Engineer: The target is an Ig-like domain-containing protein from Vibrio, possibly just one domain of it, and the binder is a nanobody.

Target sequence: MTIERLHDVVQGYQVQENEDGKRSSVAQNPPLRCAEITITSTSRKEKIAIWLREHIEATLIDGRELVASQLNFKKDDVKAGYITFRPQQAVWAYVCFSEDATPIASIECELD

Starting nanobody: EVQLVESGGGLVQAGGSLRLSCAASGFTVSTNDVGWYRQAPGKQRVVVASIDDDGNTYYANSVKGRFTISRDNAKNTVYLQMNSLKPEDTAVYYCARIYLDYGWLSLSWGQGTQVTVSS

A model of the two together, with the target as the first chain:
Amino acid sequence: MTIERLHDVVQGYQVQENEDGKRSSVAQNPPLRCAEITITSTSRKEKIAIWLREHIEATLIDGRELVASQLNFKKDDVKAGYITFRPQQAVWAYVCFSEDATPIASIECELD
Amino acid sequence: EVQLVESGGGLVQAGGSLRLSCAASGFTVSTNDVGWYRQAPGKQRVVVASIDDDGNTYYANSVKGRFTISRDNAKNTVYLQMNSLKPEDTAVYYCARIYLDYGWLSLSWGQGTQVTVSS
Repeated sequence: MTIERLHDVVQGYQVQENEDGKRSSVAQNPPLRCAEITITSTSRKEKIAIWLREHIEATLIDGRELVASQLNFKKDDVKAGYITFRPQQAVWAYVCFSEDATPIASIECELD
Repeated sequence: EVQLVESGGGLVQAGGSLRLSCAASGFTVSTNDVGWYRQAPGKQRVVVASIDDDGNTYYANSVKGRFTISRDNAKNTVYLQMNSLKPEDTAVYYCARIYLDYGWLSLSWGQGTQVTVSS
């Protein structure tokens, strides 16, 4: 799998469900480091179904490694927490990491 | 209120089998995505198997061919049949409802059931 970073985001909020079942933004301090990315299958021959939650990792510029804490996907791209990639298919994601304002050096998607 | 209650865990010898059950309430398993996860001591909770609302099944590579996820819609219950158990399968196993909430990947967890595989 390969990742292309489209846009880095410093996100000062989280989405939270309130008492009436509707979603609202809640302030997040310290802010989250996030990125809009595309994830592309490097397989040329076969479909690959991947559970992405624990496989998307960031390395911060200070060398610390973090797993994604929040993930946002398009509705039709995810089934039962898995994304099934056709050969060389790219999928959009928005990912946030549980860390302060330390910049992200790299984002990787590693398979088992 | 969404609730998931796991049962069927226990102590088993390597090579043995167990069947875990996840009784769901507050949602219908036949129209939702449900998965089994496990957490070994000192490690992160990781996916084991999941089943989507269409009935398609997904497995972690470490359990393919040994574990089978299934559901009984009449009982609103999801199962994990675990065969050829190994000591590395020792963990607390959790059932979860898996959904996207305005695109955000979200999980509602059960309490977990302990599985211990002795050598």

How does it sit?

Analyst: The structures and outcomes here are all computed predictions, with nothing measured. Numbering is sequential along each chain, not by an antibody scheme. In CDR3, G103 and L105 form backbone hydrogen bonds with target F73 and L71, while W104 rests against that strand and target Y94. In CDR2, D53 and D54 make salt bridges with target K79. Framework residues Y37 and V47 cover target W51.

Engineer: Call the best design so far the template. What does D52->S + L105->I do?

Analyst: It ranks far lower. In the template, D52 touches target K79 and L105 leans on target F73. The variant has no reliable pose, so neither substitution can be singled out.

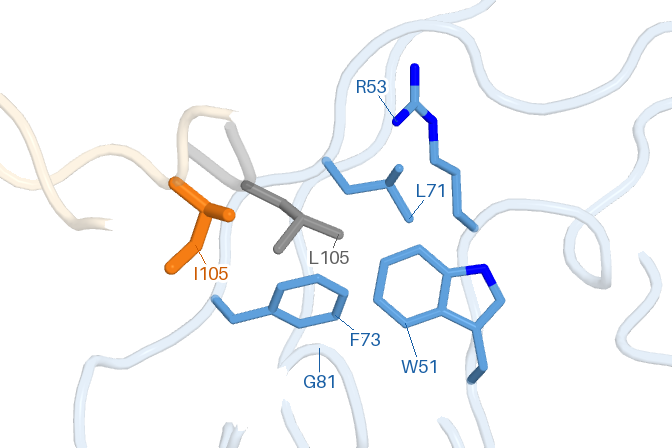
L105->I is overlaid on the earlier pose, with the old side chain gray, the new one orange, and target residues including L71 and F73 blue. Dashes in these pictures mark polar contacts in a single prediction; the text counts only contacts that most of the models share.

Engineer: And D54->T + Y58->F + L107->E?

Analyst: Predicted binding is far weaker. This removes a charge paired with target K79, takes the hydroxyl off a ring beside target A80 and Y82, and puts an acid near target R53. Where the variant sits is uncertain, leaving the cause open.

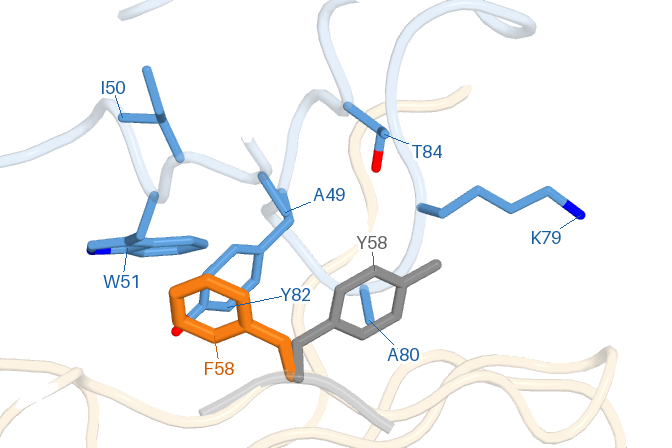
Y58->F is overlaid on the earlier pose near target W51, A80 and Y82.

Engineer: What about L100->Y + Y102->L + L107->T?

Analyst: That ranks far lower too. Originally L100 touches target K75, Y102 lies against target R23, and L107 only grazes the surface. No dependable pose emerges to show what their replacements do.

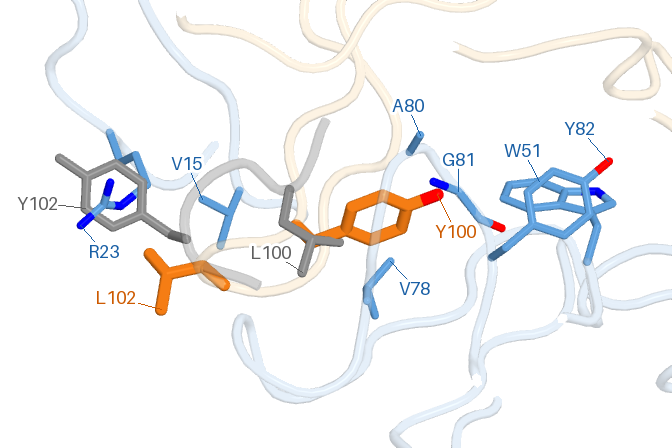
L100->Y + Y102->L is shown with target R23, W51 and V78.

Engineer: How does Y58->R + L100->K + L107->Y fare?

Analyst: It ranks higher and becomes the template. R58 lies against target W51 and Y82, K100 hydrogen-bonds to the backbone of target F73 and K75, and Y107 hydrogen-bonds to target R53. Leucine side chains cannot make such bonds, which may explain the gain, though no substitution is isolated. The pose also shifts, bringing framework Q44 onto target V67 and taking Y37 off target W51.

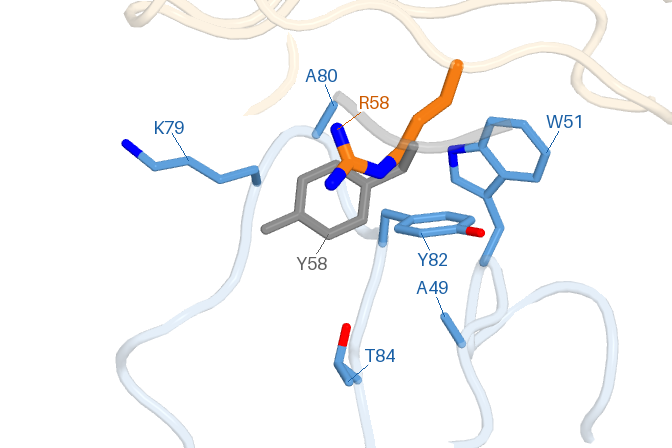
Y58->R is shown beside target W51, A80 and Y82.

Engineer: What happens with R58->K + Y107->L?

Analyst: Predicted binding is far weaker. K58 still touches target W51 and Y82, but L107 gives up the hydrogen bond to target R53 and hardly reaches it. That loss is a plausible cause, although arginine's flat head may also suit the target's rings better than lysine's tip.

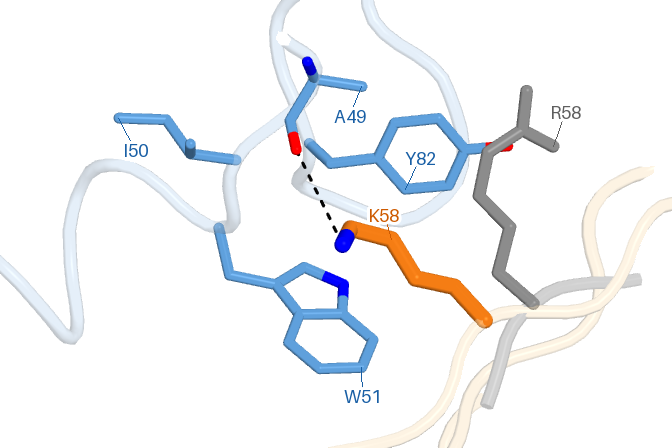
R58->K is shown beside target A49, W51 and Y82.

Engineer: And V34->M + D101->Y?

Analyst: This ranks higher, and both substitutions carry forward. D101 has a salt bridge with target R23 but sits near the like charge of target E17. Neutral Y101 packs against both and hydrogen-bonds to the target backbone from G21 to R23, which looks like a useful trade. M34 makes no lasting target contact, so its share is unknown.

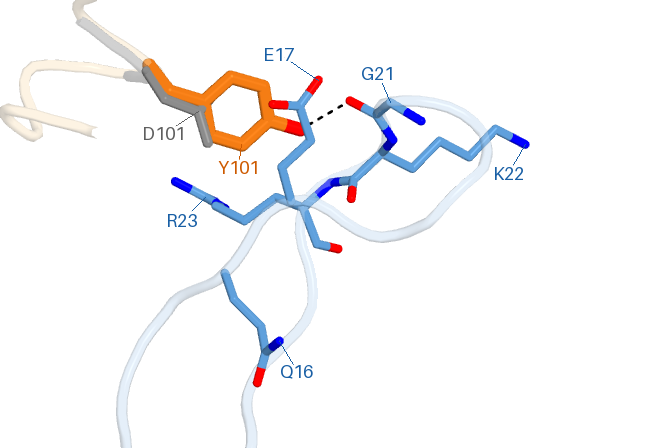
D101->Y is shown with target E17, G21, K22 and R23.

Engineer: What does K100->L + Y101->D give?

Analyst: Weaker predicted binding. L100 still touches target F73 but loses lysine's hydrogen bonds to the backbone. D101 regains its salt bridge with target R23, while returning a negative charge beside target E17. Either reversal could contribute.

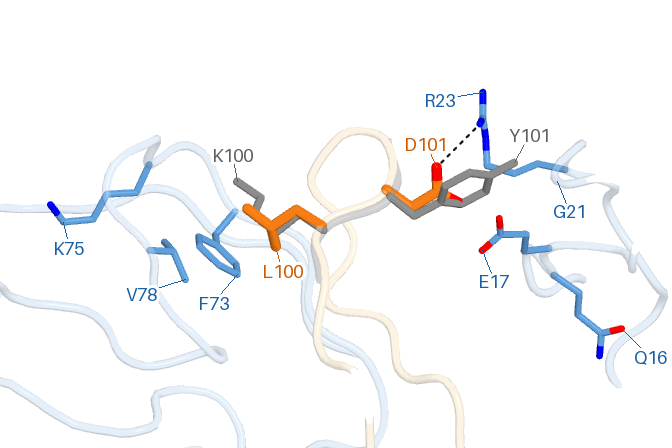
K100->L + Y101->D is shown with target E17, R23, F73 and K75.

Engineer: How about R58->Y + K100->L + Y107->E?

Analyst: It ranks about level, so the template stays. Y58 touches target A80 and Y82, L100 touches target F73 and V78 without lysine's hydrogen bonds, and E107 forms a salt bridge with target R53. The pose shifts, and gains may offset losses. Apparently tyrosine is not the only acceptable partner for target R53.

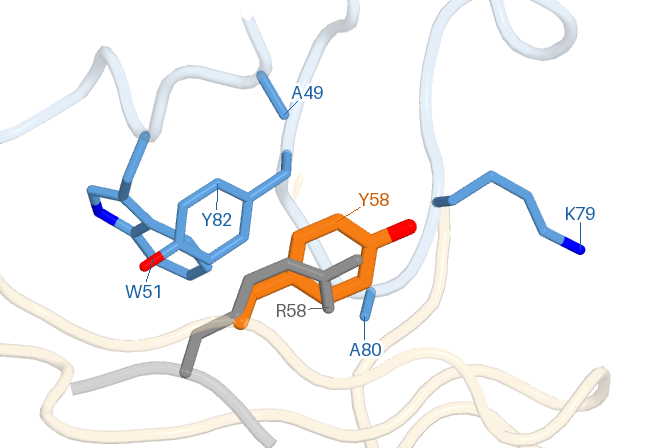
R58->Y is shown near target A49, A80 and Y82.

Engineer: And Y101->N + W104->S?

Analyst: The pair ranks lower. N101 hydrogen-bonds to target E17 and S104 to target N72, but both cover less surface than the rings they replace. W104 alone spans target V15, Q70, L71, N72 and Y94, so the new bonds probably cannot repay the lost packing.

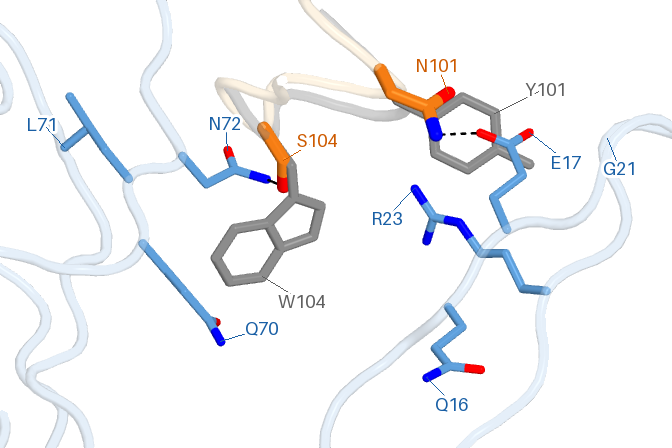
Y101->N + W104->S is shown with target E17, R23, L71 and N72.

Engineer: What comes of W104->F + L105->W?

Analyst: Predicted binding is far weaker. F104 keeps most of tryptophan's neighbors but loses target V15. W105 spreads over target F73 and V78 through G81, while K100 loses its packing on target F73 and its bond to target K75. The larger ring may crowd the lysine, so touching more residues need not help.

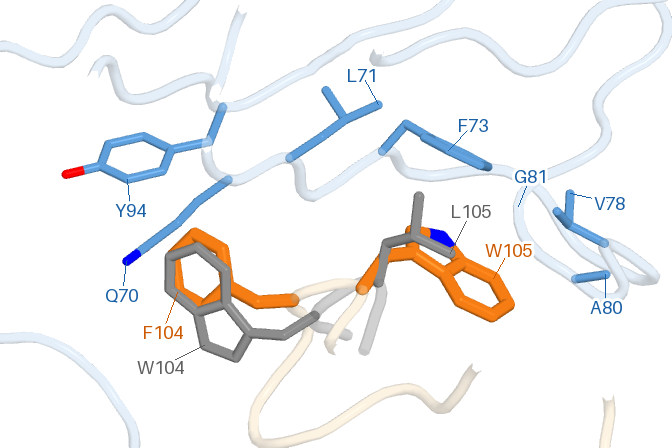
W104->F + L105->W is shown with target L71, F73, V78 and Y94.

Engineer: What about Y101->D + S106->I?

Analyst: Predicted binding is stronger, making this the template. S106 has no consistent target contact, whereas I106 rests against target E17 and R23. D101 trades tyrosine's backbone bonds for the salt bridge with target R23, and binder R97 gains one with target E17. Since aspartate also returns in a lower-ranked trial, its value probably depends on its neighbors. Isoleucine may help by covering the carbon stems of the charged target residues.

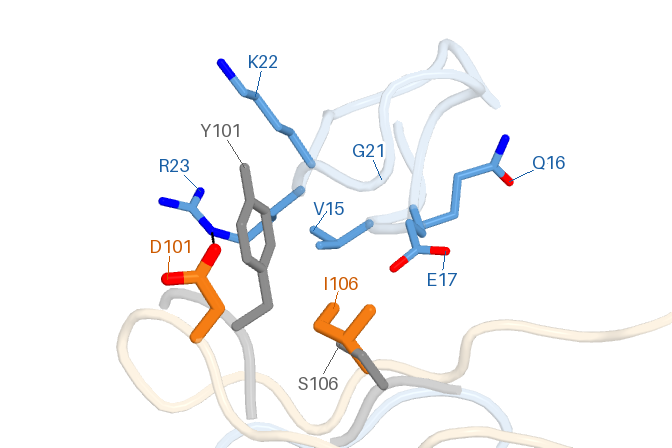
Y101->D + S106->I is shown with target V15, E17 and R23.

Engineer: How does K100->L + I106->R do?

Analyst: It ranks lower. Position 100 again loses its hydrogen bonds to the target backbone. R106 bonds to the backbone of target V15, but gives up isoleucine's packing and brings a positive charge near target R23, which likely repels it.

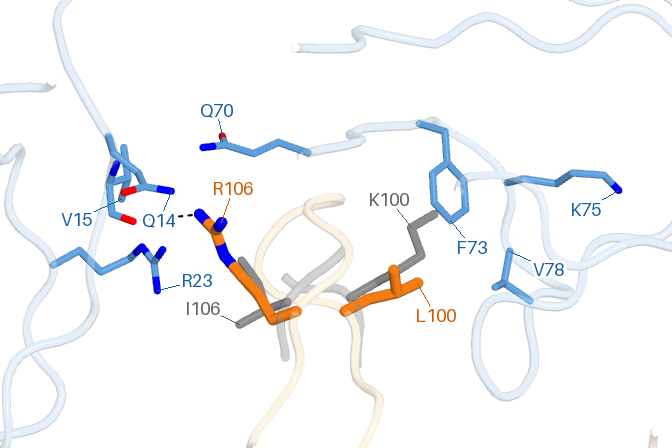
K100->L + I106->R is shown with target V15, R23, F73 and K75.

Engineer: And D52->W + Y59->L?

Analyst: Predicted binding weakens. W52 keeps contact with target K79 and adds target Y82, while position 59 only brushes target W51 either way. However, D54 loses its salt bridge with target K79, and Q44 loses contacts with target L66 and V67. The added bulk may unsettle those interactions.

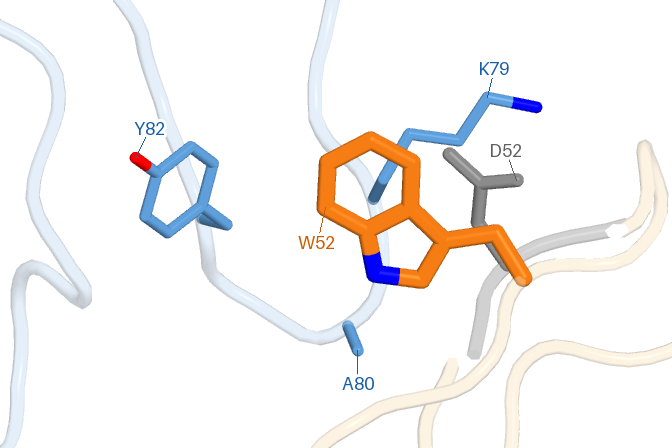
D52->W is shown beside target K79, A80 and Y82.

Engineer: What does W104->Y + Y107->N do?

Analyst: It ranks far lower. The substitutions shrink both the ring spanning target V15, R23, L71, N72 and Y94 and the side chain that reaches target R53. The variant cannot be placed reliably, so blaming those contacts is only an inference.

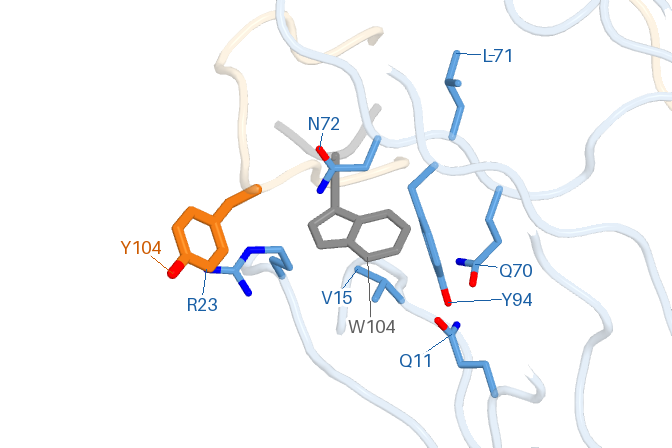
W104->Y is overlaid on the earlier pose near target V15, L71, N72 and Y94.

Engineer: How about Y102->G + L105->W + I106->N?

Analyst: That ranks lower. G102 has no ring to lay against target R23, and N106 swaps packing on target E17 and R23 for a hydrogen bond to target N72. The pose shifts, with the backbone of W105 pairing with target F73 instead of L71. This altered alignment may suit the loop less well.

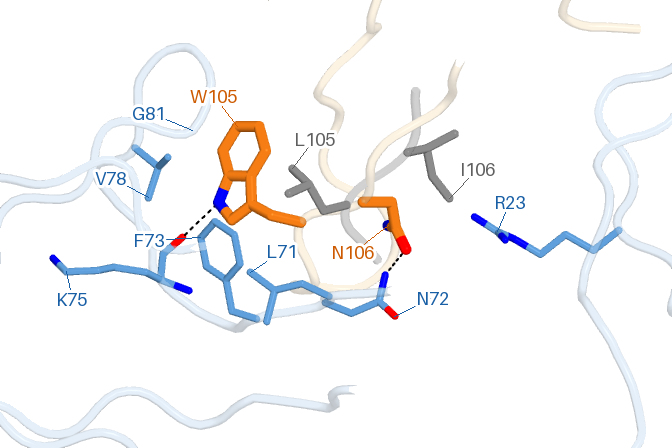
L105->W + I106->N is shown with target R23, L71, N72 and F73.

Engineer: And K100->R + G103->P + L105->I?

Analyst: Predicted binding is far weaker. R100 keeps lysine's hydrogen bonds and adds others, but positions 103 and 105 lose their backbone pairing with target F73 and L71. Proline lacks an amide hydrogen and restricts the backbone, making it a reasonable suspect, though this trial does not isolate it.

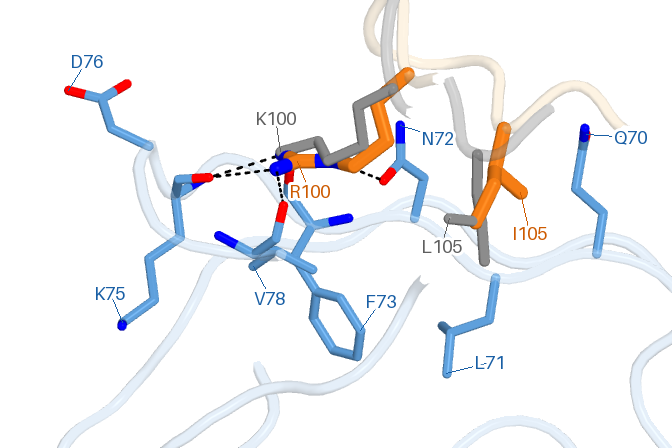
K100->R + L105->I is shown with target Q70, L71, N72, F73 and V78.

Engineer: What happens with Y99->L + D101->Q?

Analyst: It ranks lower. L99 loses tyrosine's hydrogen bond to target E17, and Q101 touches target R23 without a salt bridge. Both losses suggest that this charged patch rewards complementary partners.

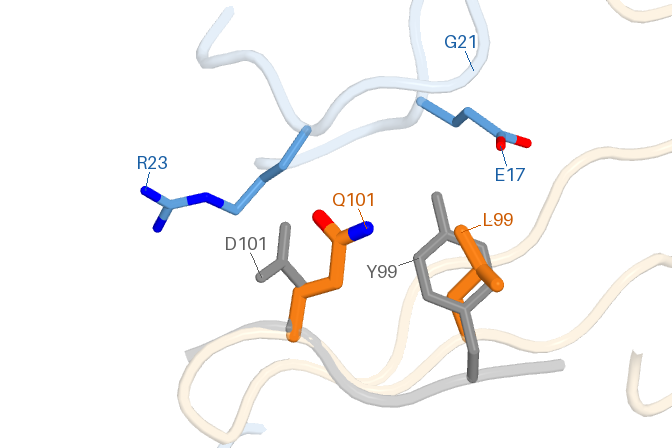
Y99->L + D101->Q is shown with target E17, G21 and R23.

Engineer: Which design ranks highest overall?

Analyst: The template carrying V34->M + Y58->R + L100->K + S106->I + L107->Y, with position 101 back at aspartate. It ranks far higher than the start, and its interface is predicted with confidence.

Final nanobody: EVQLVESGGGLVQAGGSLRLSCAASGFTVSTNDMGWYRQAPGKQRVVVASIDDDGNTRYANSVKGRFTISRDNAKNTVYLQMNSLKPEDTAVYYCARIYKDYGWLIYSWGQGTQVTVSS

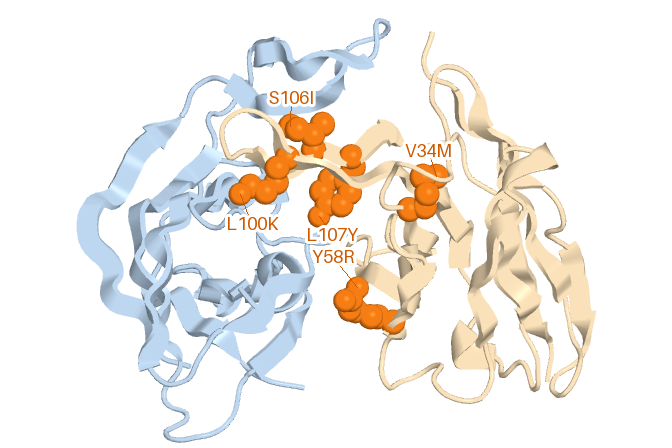
The final complex shows the target in pale blue and the binder in pale orange, with side chains changed from the start as orange spheres.

Engineer: So what does this target want from a binder?

Analyst: The predictions favor a CDR3 paired with the backbone of target L71 and F73, using glycine at 103, a broad tryptophan at 104 and leucine at 105. Around it, they favor a hydrogen-bond donor such as lysine at 100, arginine at 58 against target W51 and Y82, and a residue at 107 able to bond with target R53. Y58, L100 and E107 together offer a comparable alternative.

At target E17 and R23, the favored arrangement combines binder R97, Y99 and D101 with hydrophobic I106. The CDR2 aspartates stay beside target K79.

They disfavor smaller residues at 104, tryptophan or isoleucine at 105, proline at 103, a positive charge at 106 and bulk at 52. Every trial combines substitutions, so these preferences are best supported in the combinations described.